The target is a peptidase from Gammaproteobacteria, possibly one domain of it: MTYCLAACVDDGLVFVSDSRTNAGIDQLGVNSKMHAFTDLPGRFFTLLSAGNLATTQAVVARLRRDIRENAKTSLATLDRIRDAADYVGTINRKIVEKYGIESAEEEFVPSADFVFGGQIGTHPHALFHIYAQGNHISSTSMVPFLQIGEQKYGRPILDRIVQMRSSLETAALCGLVSMDSTMRSNASVGPPIELMMYRASSTAPPIHIVYGEDHPYLRTIRESWAVNIRRAFDELPPISLPEGSVHLVDS

The starting nanobody, numbered sequentially along its chain, is: QVQLVESGGGLVQAGGSLRLSCAASGSSFSIEEMGWYRQAPGKQRELVATIVLSVFTDYADSVKGRFTISRDNAKNTVYLQMNSLKPEDTAVYYCRHTEYLVLGEKGYWGQGTQVTVSS

Modelled complex:
């Protein structure tokens, strides 16, 4: 199972992904769900993937090959970030269609979807959810984040904390807490956890951090969150009960 | 490190067939793309065919319908079946292995194998 999230705030972009696979015969055999394009002058892109592994790997391979082979249309040549999202979506749709045709005898649709974001030149940075059919939606100022995979356990934290005016660091920390909450509730989501932080219009390279199994910093975040959540809960008003209500047995 | 060894080149008459092999050794833990490139004398190296995950193939227009790329994962070997060969297919053929990483890619090249198609 997968959980990936990204936030689009005024100061830049944050991407967080897990790496656990369900096909893992080897517990150490993980597949990164994050792919960044950071060696293109004046451009930054990052792609998070979910769904059928063969489909997502074929999409990534084609995006990178188009750059390497100097294709007419690629992430190296497009002028606007929305056109880049369209291009990624077109590749995804074509690969899903081709794989679906070659697998017509099987019950599964080999679908994949992505969170794609970046910045081209001096144009605004942006974030898109790209679907199997090739269409996309963008993040908004009201909901400045996107999720793919197992969304429900991490969504409430993002809803409460992340705003367009949040610092990049706040968005990143919130993303890690969102990931931790998802891992607590879904054993199929897990480390390595990858964090990418891109400051808009910056000439500095983006920050990429990989948190391995049982990483001390993630453990500290997890423990602190647990303590503070418990404290907040304990400070709620007691449950209000009508007289004569049924009581739970004392433990 | 990935190491690539091409074989199967040689001299063949126009209309004939030839099968190239590329045996790969080394790492096998990232997205794998295998490809065949060719370079004729005095020309730039050009992409001929690619294969990803043994299922997603792509071909240069000049070889579509005549060449077939395939992969045997058990032998970690990629093949290029070349049919209906033409003199313009004469070139050194190179195998390339590409590993796609979070922050980029690594490419590995073989030494090349000569294919000569006589009229």
């Amino acid at each position: 199972m997968t959980y990936c999230l990204a936030a689009c705030v005024d100061d830049g972009l944050v991407f967080v992904s897990d790496s656990r696979t369900n096909a893992g015969i080897d517990q150490l055999g993980v597949n990164s769900k994050m792919h960044a394009f950071t060696d293109l002058p004046g451009r930054f892109f990052t792609l998070l993937s979910a769904g059928n592994l063969a489909t997502t790997q074929a999409v990534v391979a084609r995006l990178r090959r188009d750059i390497r082979e100097n294709a007419k249309t690629s992430l190296a040549t497009l002028d606007r970030i929305r056109d880049a999202a369209d291009y990624v979506g077109t590749i995804n749709r074509k690969i899903v269609e081709k794989y679906g045709i070659e697998s017509a005898e099987e019950e599964f649709v080999p679908s994949a979807d992505f969170v794609f974001g970046g910045q081209i030149g001096t144009h605004p940075h942006a974030l898109f959810h790209i679907y199997a059919q090739g269409n996309h939606i963008s993040s908004t100022s009201m909901v400045p984040f996107l999720q793919i995979g197992e969304q429900k356990y991490g969504r409430p934290i993002l809803d409460r904390i992340v705003q367009m005016r949040s610092s990049l660091e706040t968005a990143a920390l919130c993303g890690l807490v969102s990931m931790d909450s998802t891992m607590r509730s879904n054993a199929s989501v897990g480390p390595p956890i990858e964090l990418m932080m891109y400051r808009a219009s910056s000439t500095a390279p983006p920050i990429h951090i990989v948190y391995g199994e049982d990483h001390p910093y993630l453990r500290t975040i997890r423990e602190s969150w647990a303590v503070n959540i418990r404290r907040a809960f304990d400070e709620l008003p007691p449950i209000s009960l009508p007289e004569g209500s049924v009581h739970l047995v004392d433990s | 490190q990935v190491q690539l060894v091409e074989s199967g080149g040689g001299l063949v008459q126009a209309g004939g067939s030839l099968r190239l092999s590329c045996a790969a050794s080394g790492s096998s833990f990232s997205i794998e793309e295998m490809g065949w490139y060719r370079q004729a004398p005095g020309k730039q190296r050009e992409l001929v065919a690619t294969i990803v995950l043994s299922v997603f193939t792509d071909y240069a227009d000049s070889v579509k319908g005549r060449f077939t790329i395939s992969r045997d994962n058990a032998k970690n070997t990629v093949y290029l079946q070349m049919n209906s060969l033409k003199p313009e297919d004469t070139a050194v053929y190179y195998c390339r292995h590409t590993e796609y990483l979070v922050l980029g890619e690594k490419g590995y090249w073989g030494q090349g194998t000569q294919v000569t198609v006589s009229s």

All structures and binding effects here are inferred by computation rather than observed in experiments.

The first design changes Y to E at position 100 and V to T at position 102, both in CDR3, and predicted binding is stronger. Y100 lay against the target's A61 and R64 and hydrogen-bonded to R68, whereas E100 forms a salt bridge with R64, hydrogen-bonds to H35 and touches V60. T102 keeps valine's packing on target M34 and H208 and its backbone pairing with A36, while adding hydrogen bonds to S32 and E194. Either polar gain could outweigh the contacts given up, and this design becomes the template.

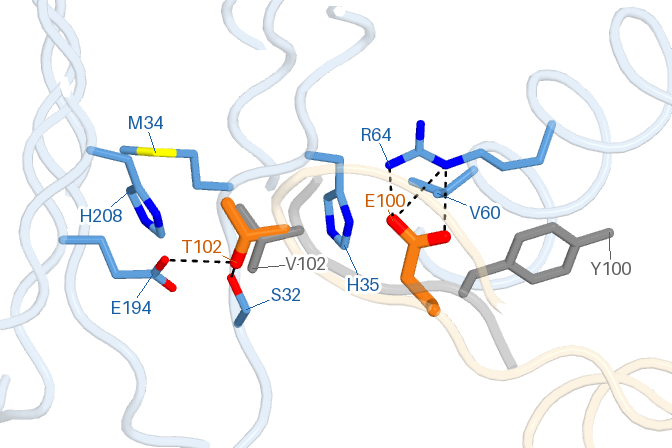
Y to E at 100 and V to T at 102 near target S32, H35, R64 and E194, with old side chains gray, new ones orange and target residues blue. In every panel, a dashed line is a polar contact in that particular model; some don't hold up in repeat predictions, and the text doesn't count them.

In CDR2, L to I at position 53 with D to L at position 58 is strongly disfavored by the calculation. L53 rested on the target's A54, and D58 paired with its R62 and R65. The variant has no reliable placement, so its contacts are unknown, though leucine cannot offer those arginines a countercharge.

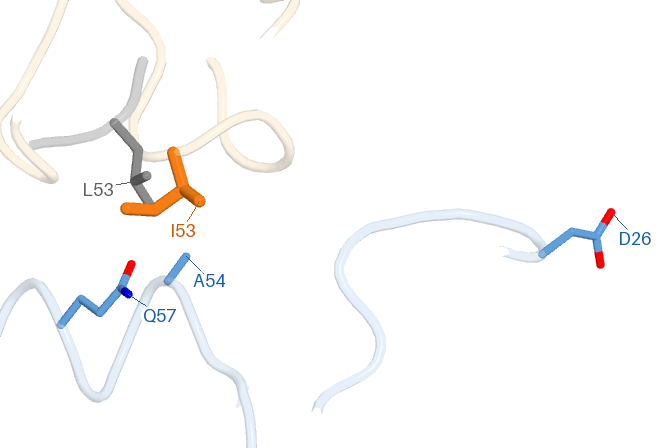
L to I at 53, beside target D26, A54 and Q57.

With T to S at position 98 and T to N at position 102, both in CDR3, the design ranks far worse. The binder's T98 only grazed target R68, while T102 both packed and hydrogen-bonded. Asparagine may lack the compact, branched shape for that job, but the model settles on no dependable arrangement to check this against.

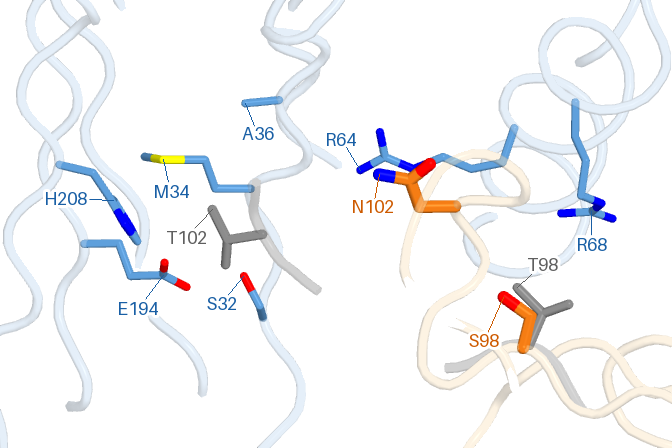
T to S at 98 and T to N at 102, laid onto the template's pose near target M34, R68, E194 and H208.

Changing V to F at position 52 in CDR2 and L to T at position 103 in CDR3 makes the modelled interface deteriorate sharply. The binder takes a different pose, with F52 against target A61, R62 and R65 instead of valine's partner A58. T103 loses leucine's contact with target H208. The ring may be too bulky for the original fit.

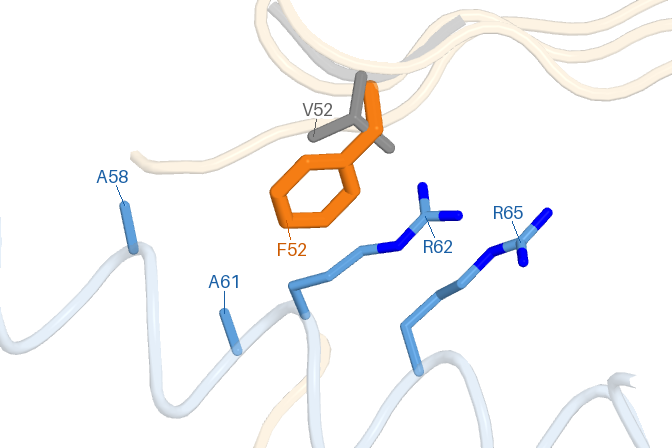
V to F at 52, with the template laid onto the new pose, near target A58, A61, R62 and R65.

F to Y at position 56 in CDR2, together with L to E at position 101 in CDR3, leaves predicted binding about the same. Y56 covers the same target patch as phenylalanine (A54, T55, A58, I95 and Y99) and adds a hydrogen bond to T55. Residue 101 holds target R64 through its backbone either way, which may explain the tolerance. The template is retained.

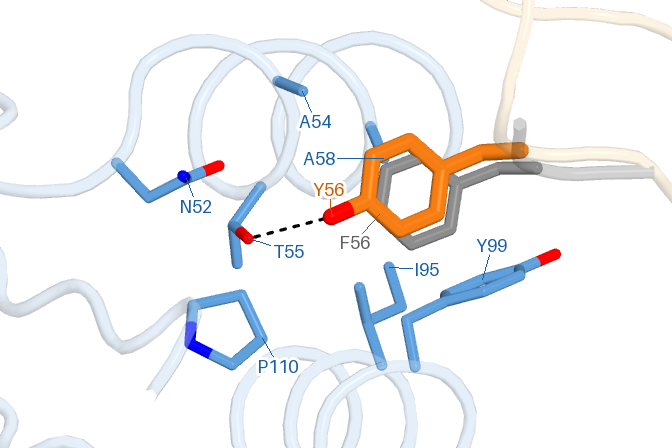
F to Y at 56, among target A54, T55, A58, I95 and Y99.

Next, D to L at position 58 returns with T to D at position 102, and the calculation heavily disfavors the pair. No trustworthy complex emerges. Leucine again removes the charge facing target R62 and R65, while aspartate would put a negative charge where threonine bonded to the acidic target E194. Either could be responsible.

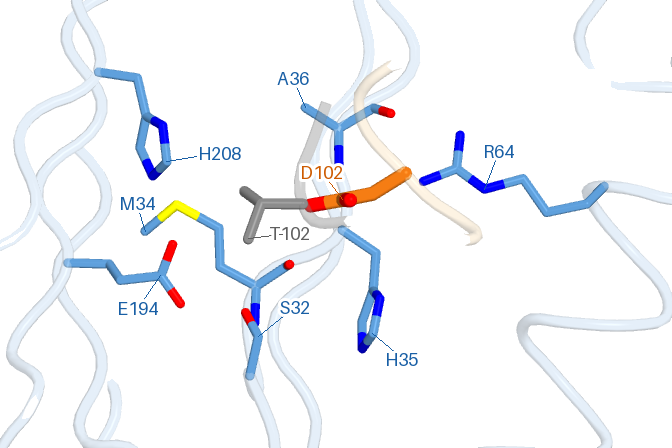
T to D at 102, laid onto the template's pose near target S32, M34, E194 and H208.

A design with V to W at position 55 and F to H at position 56 in CDR2, plus L to R at position 103, ranks much worse. W55 keeps valine's contact with target Y99 and reaches A54, and R103 adds a hydrogen bond to its packing on target H208. The more polar H56 loses target A54 and T55. These modest contact changes do not explain so large a drop.

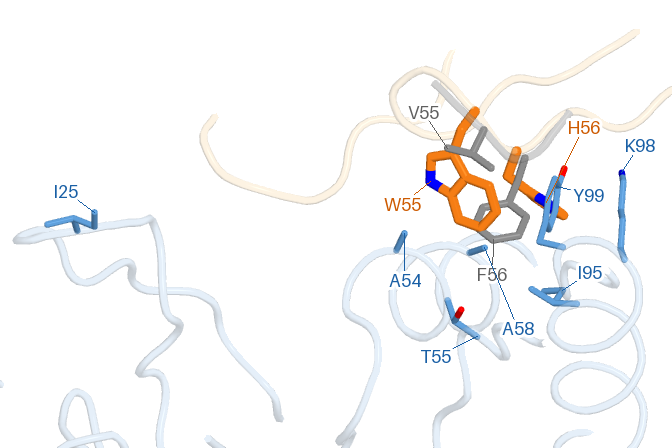
V to W at 55 and F to H at 56, near target A54, T55, I95 and Y99.

Predicted binding is far weaker with V to W at position 52 and T to Q at position 57 in CDR2, and E to Y at position 105 in CDR3. W52 spreads from target A58 onto A61, R62 and R65, and the pose shifts. Residue 57 loses its backbone hydrogen bond to target K98. Both residue 105 and the binder's E33 lose salt bridges to target R68, so bulk and lost charge pairing are each plausible causes.

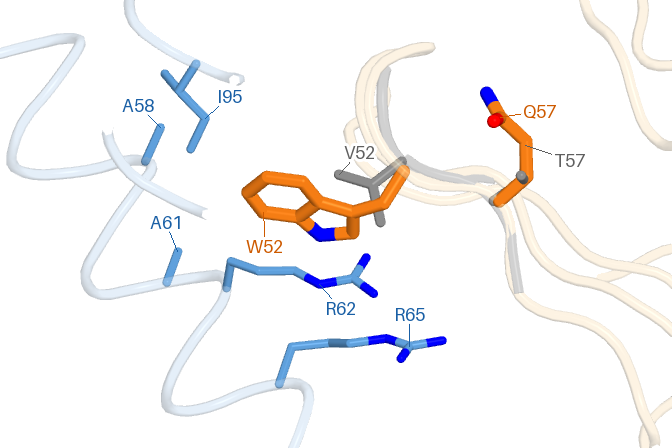
V to W at 52 and T to Q at 57, with the template laid onto the new pose, near target A58, R62, R65 and I95.

L to A at position 53 and F to V at position 56, both in CDR2, improve the modelled interface. A53 still touches target A54, but V56 retains only A58 from the ring's broad patch. The contacts do not account for the gain, although a less crowded loop is one possibility. Both replacements enter the template.

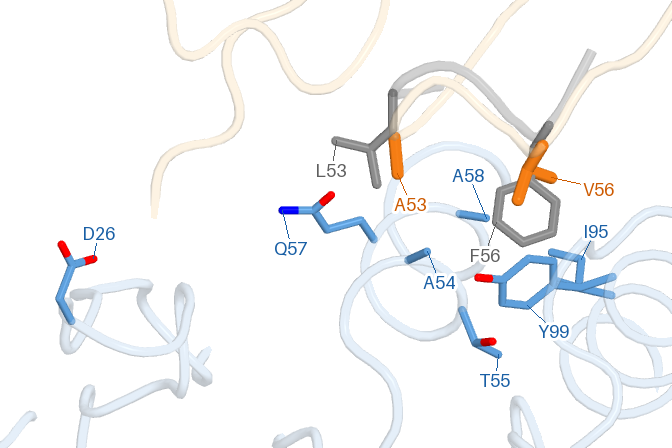
L to A at 53 and F to V at 56, near target A54, Q57, A58, I95 and Y99.

Combining E to G at position 32 in CDR1 with R to N at position 96 in CDR3 gives a far worse ranking. Residue 32 has no lasting target contact in either form. R96 lay against target R68 despite their like charges, and N96 leaves it. That packing may matter more than the repulsion, or glycine may loosen CDR1.

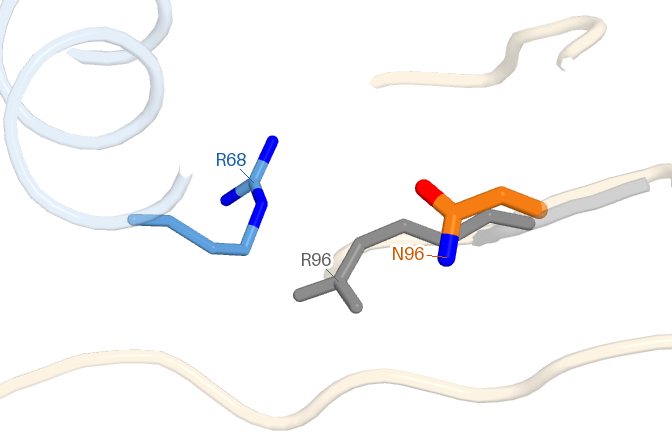
R to N at 96, beside target R68.

When E to G at position 32 is paired instead with L to K at position 103, predicted binding is weaker. Residue 32 remains off the target, and K103 packs on target H208 as leucine did, so contacts reveal little. The shared glycine could contribute to both losses, but it is never tested alone.

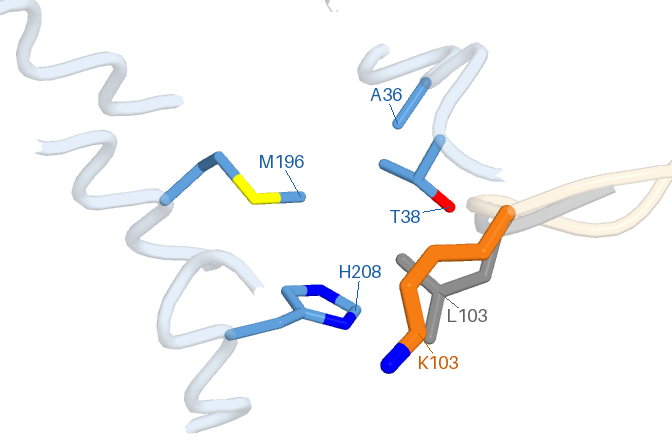
L to K at 103, near target A36, T38, M196 and H208.

The calculation favors a design with I to L at position 31 in CDR1, V to F at position 56 and E to Q at position 99 in CDR3. Where I31 had no stable contact, L31 reaches the target's L53 and A54. F56 recovers the patch from target A54 to Y99, while the binder's residue 99 stays clear of the target. Added hydrophobic packing is a likely reason, and all three replacements join the template. The restored ring also hints that the earlier gain came from alanine at 53.

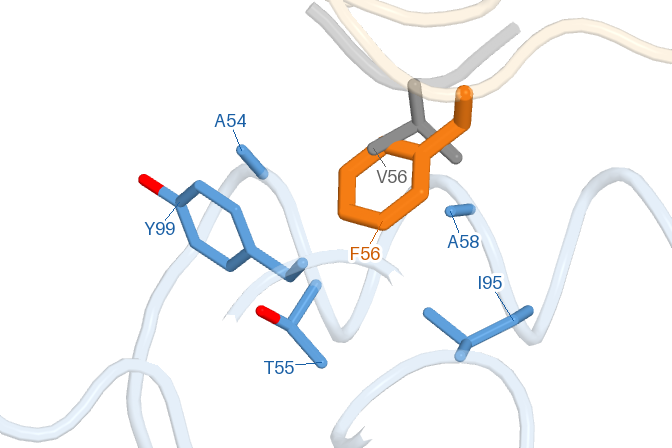
V to F at 56, among target A54, T55, A58, I95 and Y99.

V to R at position 55 with E to Y at position 105 is markedly disfavored by the calculation. R55 stays on target Y99 and gains a salt bridge with target E106. Y105 still lies against target R64 and R68 but cannot keep glutamate's salt bridge to R68. The new ion pair apparently does not make up for the old one.

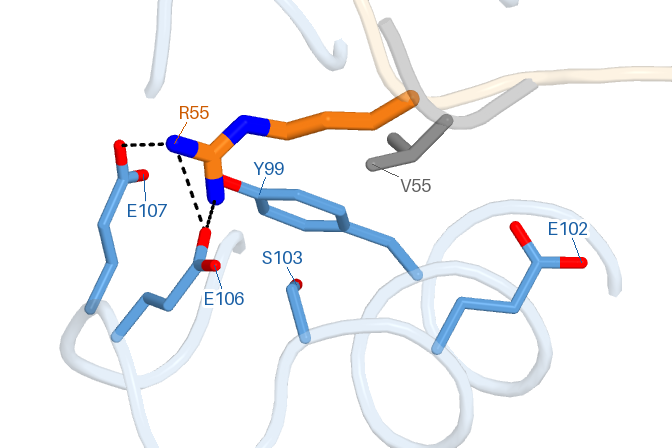
V to R at 55, near target Y99, E102 and E106.

In CDR2, T to V at position 50 and V to Q at position 52 rank worse. V50 packs on target R65 like threonine, while Q52 keeps target A58 but loses Q57. The binder's D58 also loses its salt bridge to R65, suggesting that these replacements disturb the fit around that arginine.

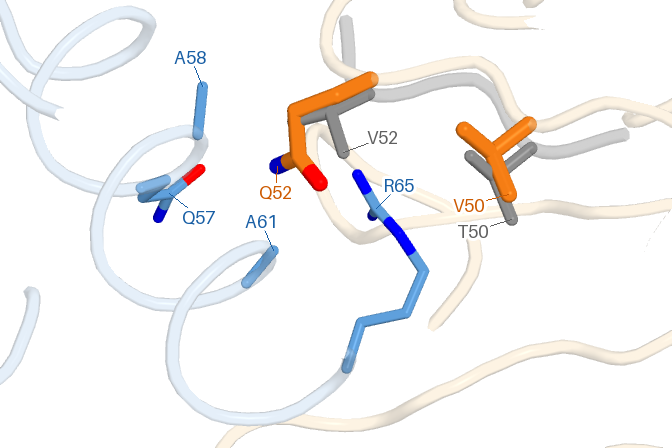
T to V at 50 and V to Q at 52, near target Q57, A58, A61 and R65.

The modelled interface deteriorates greatly with V to A at position 52, F to V at position 56 and T to I at position 102. The smaller CDR2 residues give up target Q57, A54 and T55. I102 touches only target H208, losing M34, the hydrogen bonds to S32 and E194, and the backbone pairing with A36. Since valine at 56 appeared in a favored design, the other replacements are likelier causes.

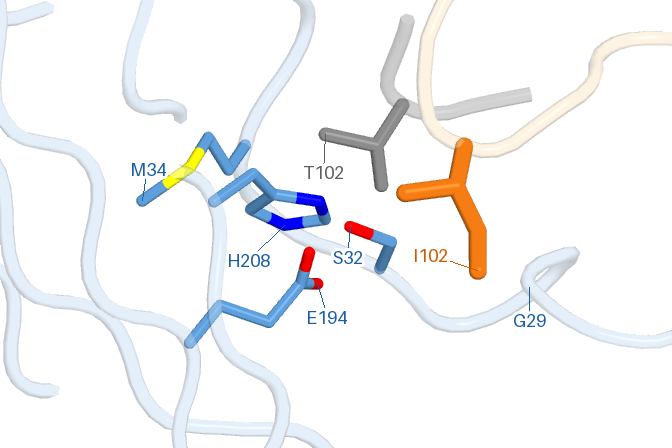
T to I at 102, near target S32, M34, E194 and H208.

E to V at position 100 and E to L at position 105 make predicted binding much weaker. V100 rests on target Q57 and V60, and L105 on A61 and R64, but the salt bridges to R64 and R68 and the hydrogen bond to H35 disappear. The pose shifts, and the binder's E33 also lets go of R68. Hydrophobic contact seems a poor substitute for charge pairing here.

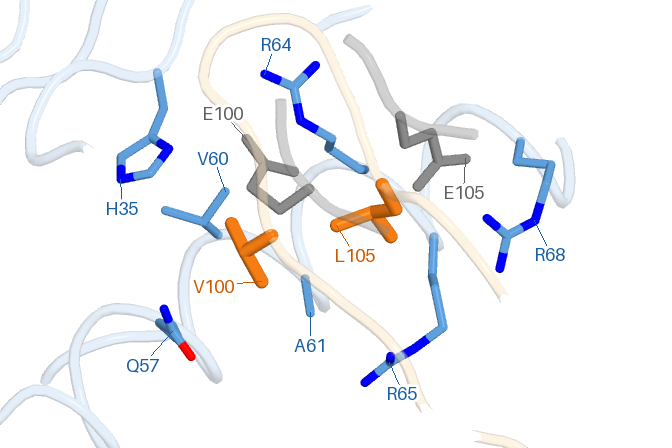
E to V at 100 and E to L at 105, near target H35, V60, R64 and R68.

In CDR3, T to Y at position 98 with G to K at position 104 ranks worse. Y98 turns a glancing contact with target R68 into packing and a hydrogen bond, but the binder's R96 loses its contact there. K104, like glycine, only brushes target A36 and R64. Tyrosine may displace a useful neighbor, or the loop may need glycine's flexibility.

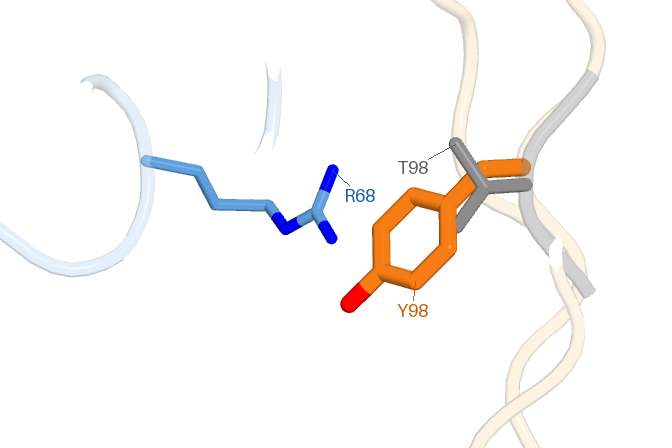
T to Y at 98, beside target R68.

The best design is the last template, which carries L31, A53, Q99, E100 and T102, with F56 restored. It ranks far better than the start and has a confidently predicted interface: QVQLVESGGGLVQAGGSLRLSCAASGSSFSLEEMGWYRQAPGKQRELVATIVASVFTDYADSVKGRFTISRDNAKNTVYLQMNSLKPEDTAVYYCRHTQELTLGEKGYWGQGTQVTVSS

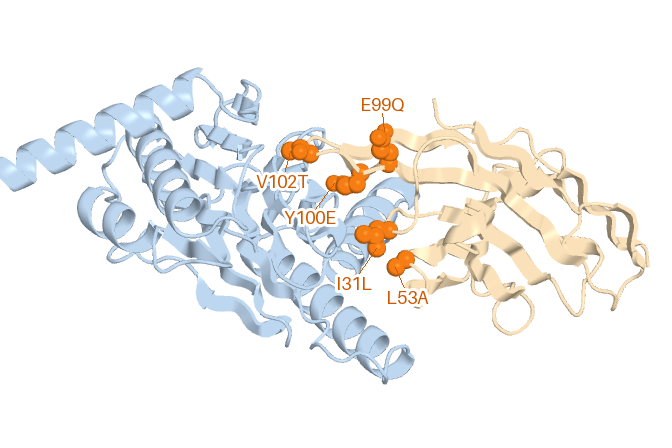
The final complex, with the target pale blue, the binder pale orange and side chains that differ from the start as orange spheres.

For this target, the predictions favor acidic side chains facing its arginine-rich helix: binder E100 for R64, E105 for R68, D58 for R65, and E33 for both R65 and R68. Framework residues Y37 and L47 support these by meeting target E69. At binder position 102, they favor a small, branched hydroxyl side chain that bonds to target S32 and E194 while the backbone pairs with A36.

The hydrophobic contacts favored are binder L31 on target L53 and A54, a compact V52 on A58, V55 on Y99, and L103 on H208. Position 56 suits phenylalanine or tyrosine over target I95 and Y99, although valine can be tolerated, and alanine is enough at 53.

The predictions argue against large rings at binder position 52, neutralizing 58, 100 or 105, and asparagine, aspartate or isoleucine at 102. They also suggest caution about removing R96 merely because it faces a like charge. Every design combines replacements, so these preferences for single positions remain inferences.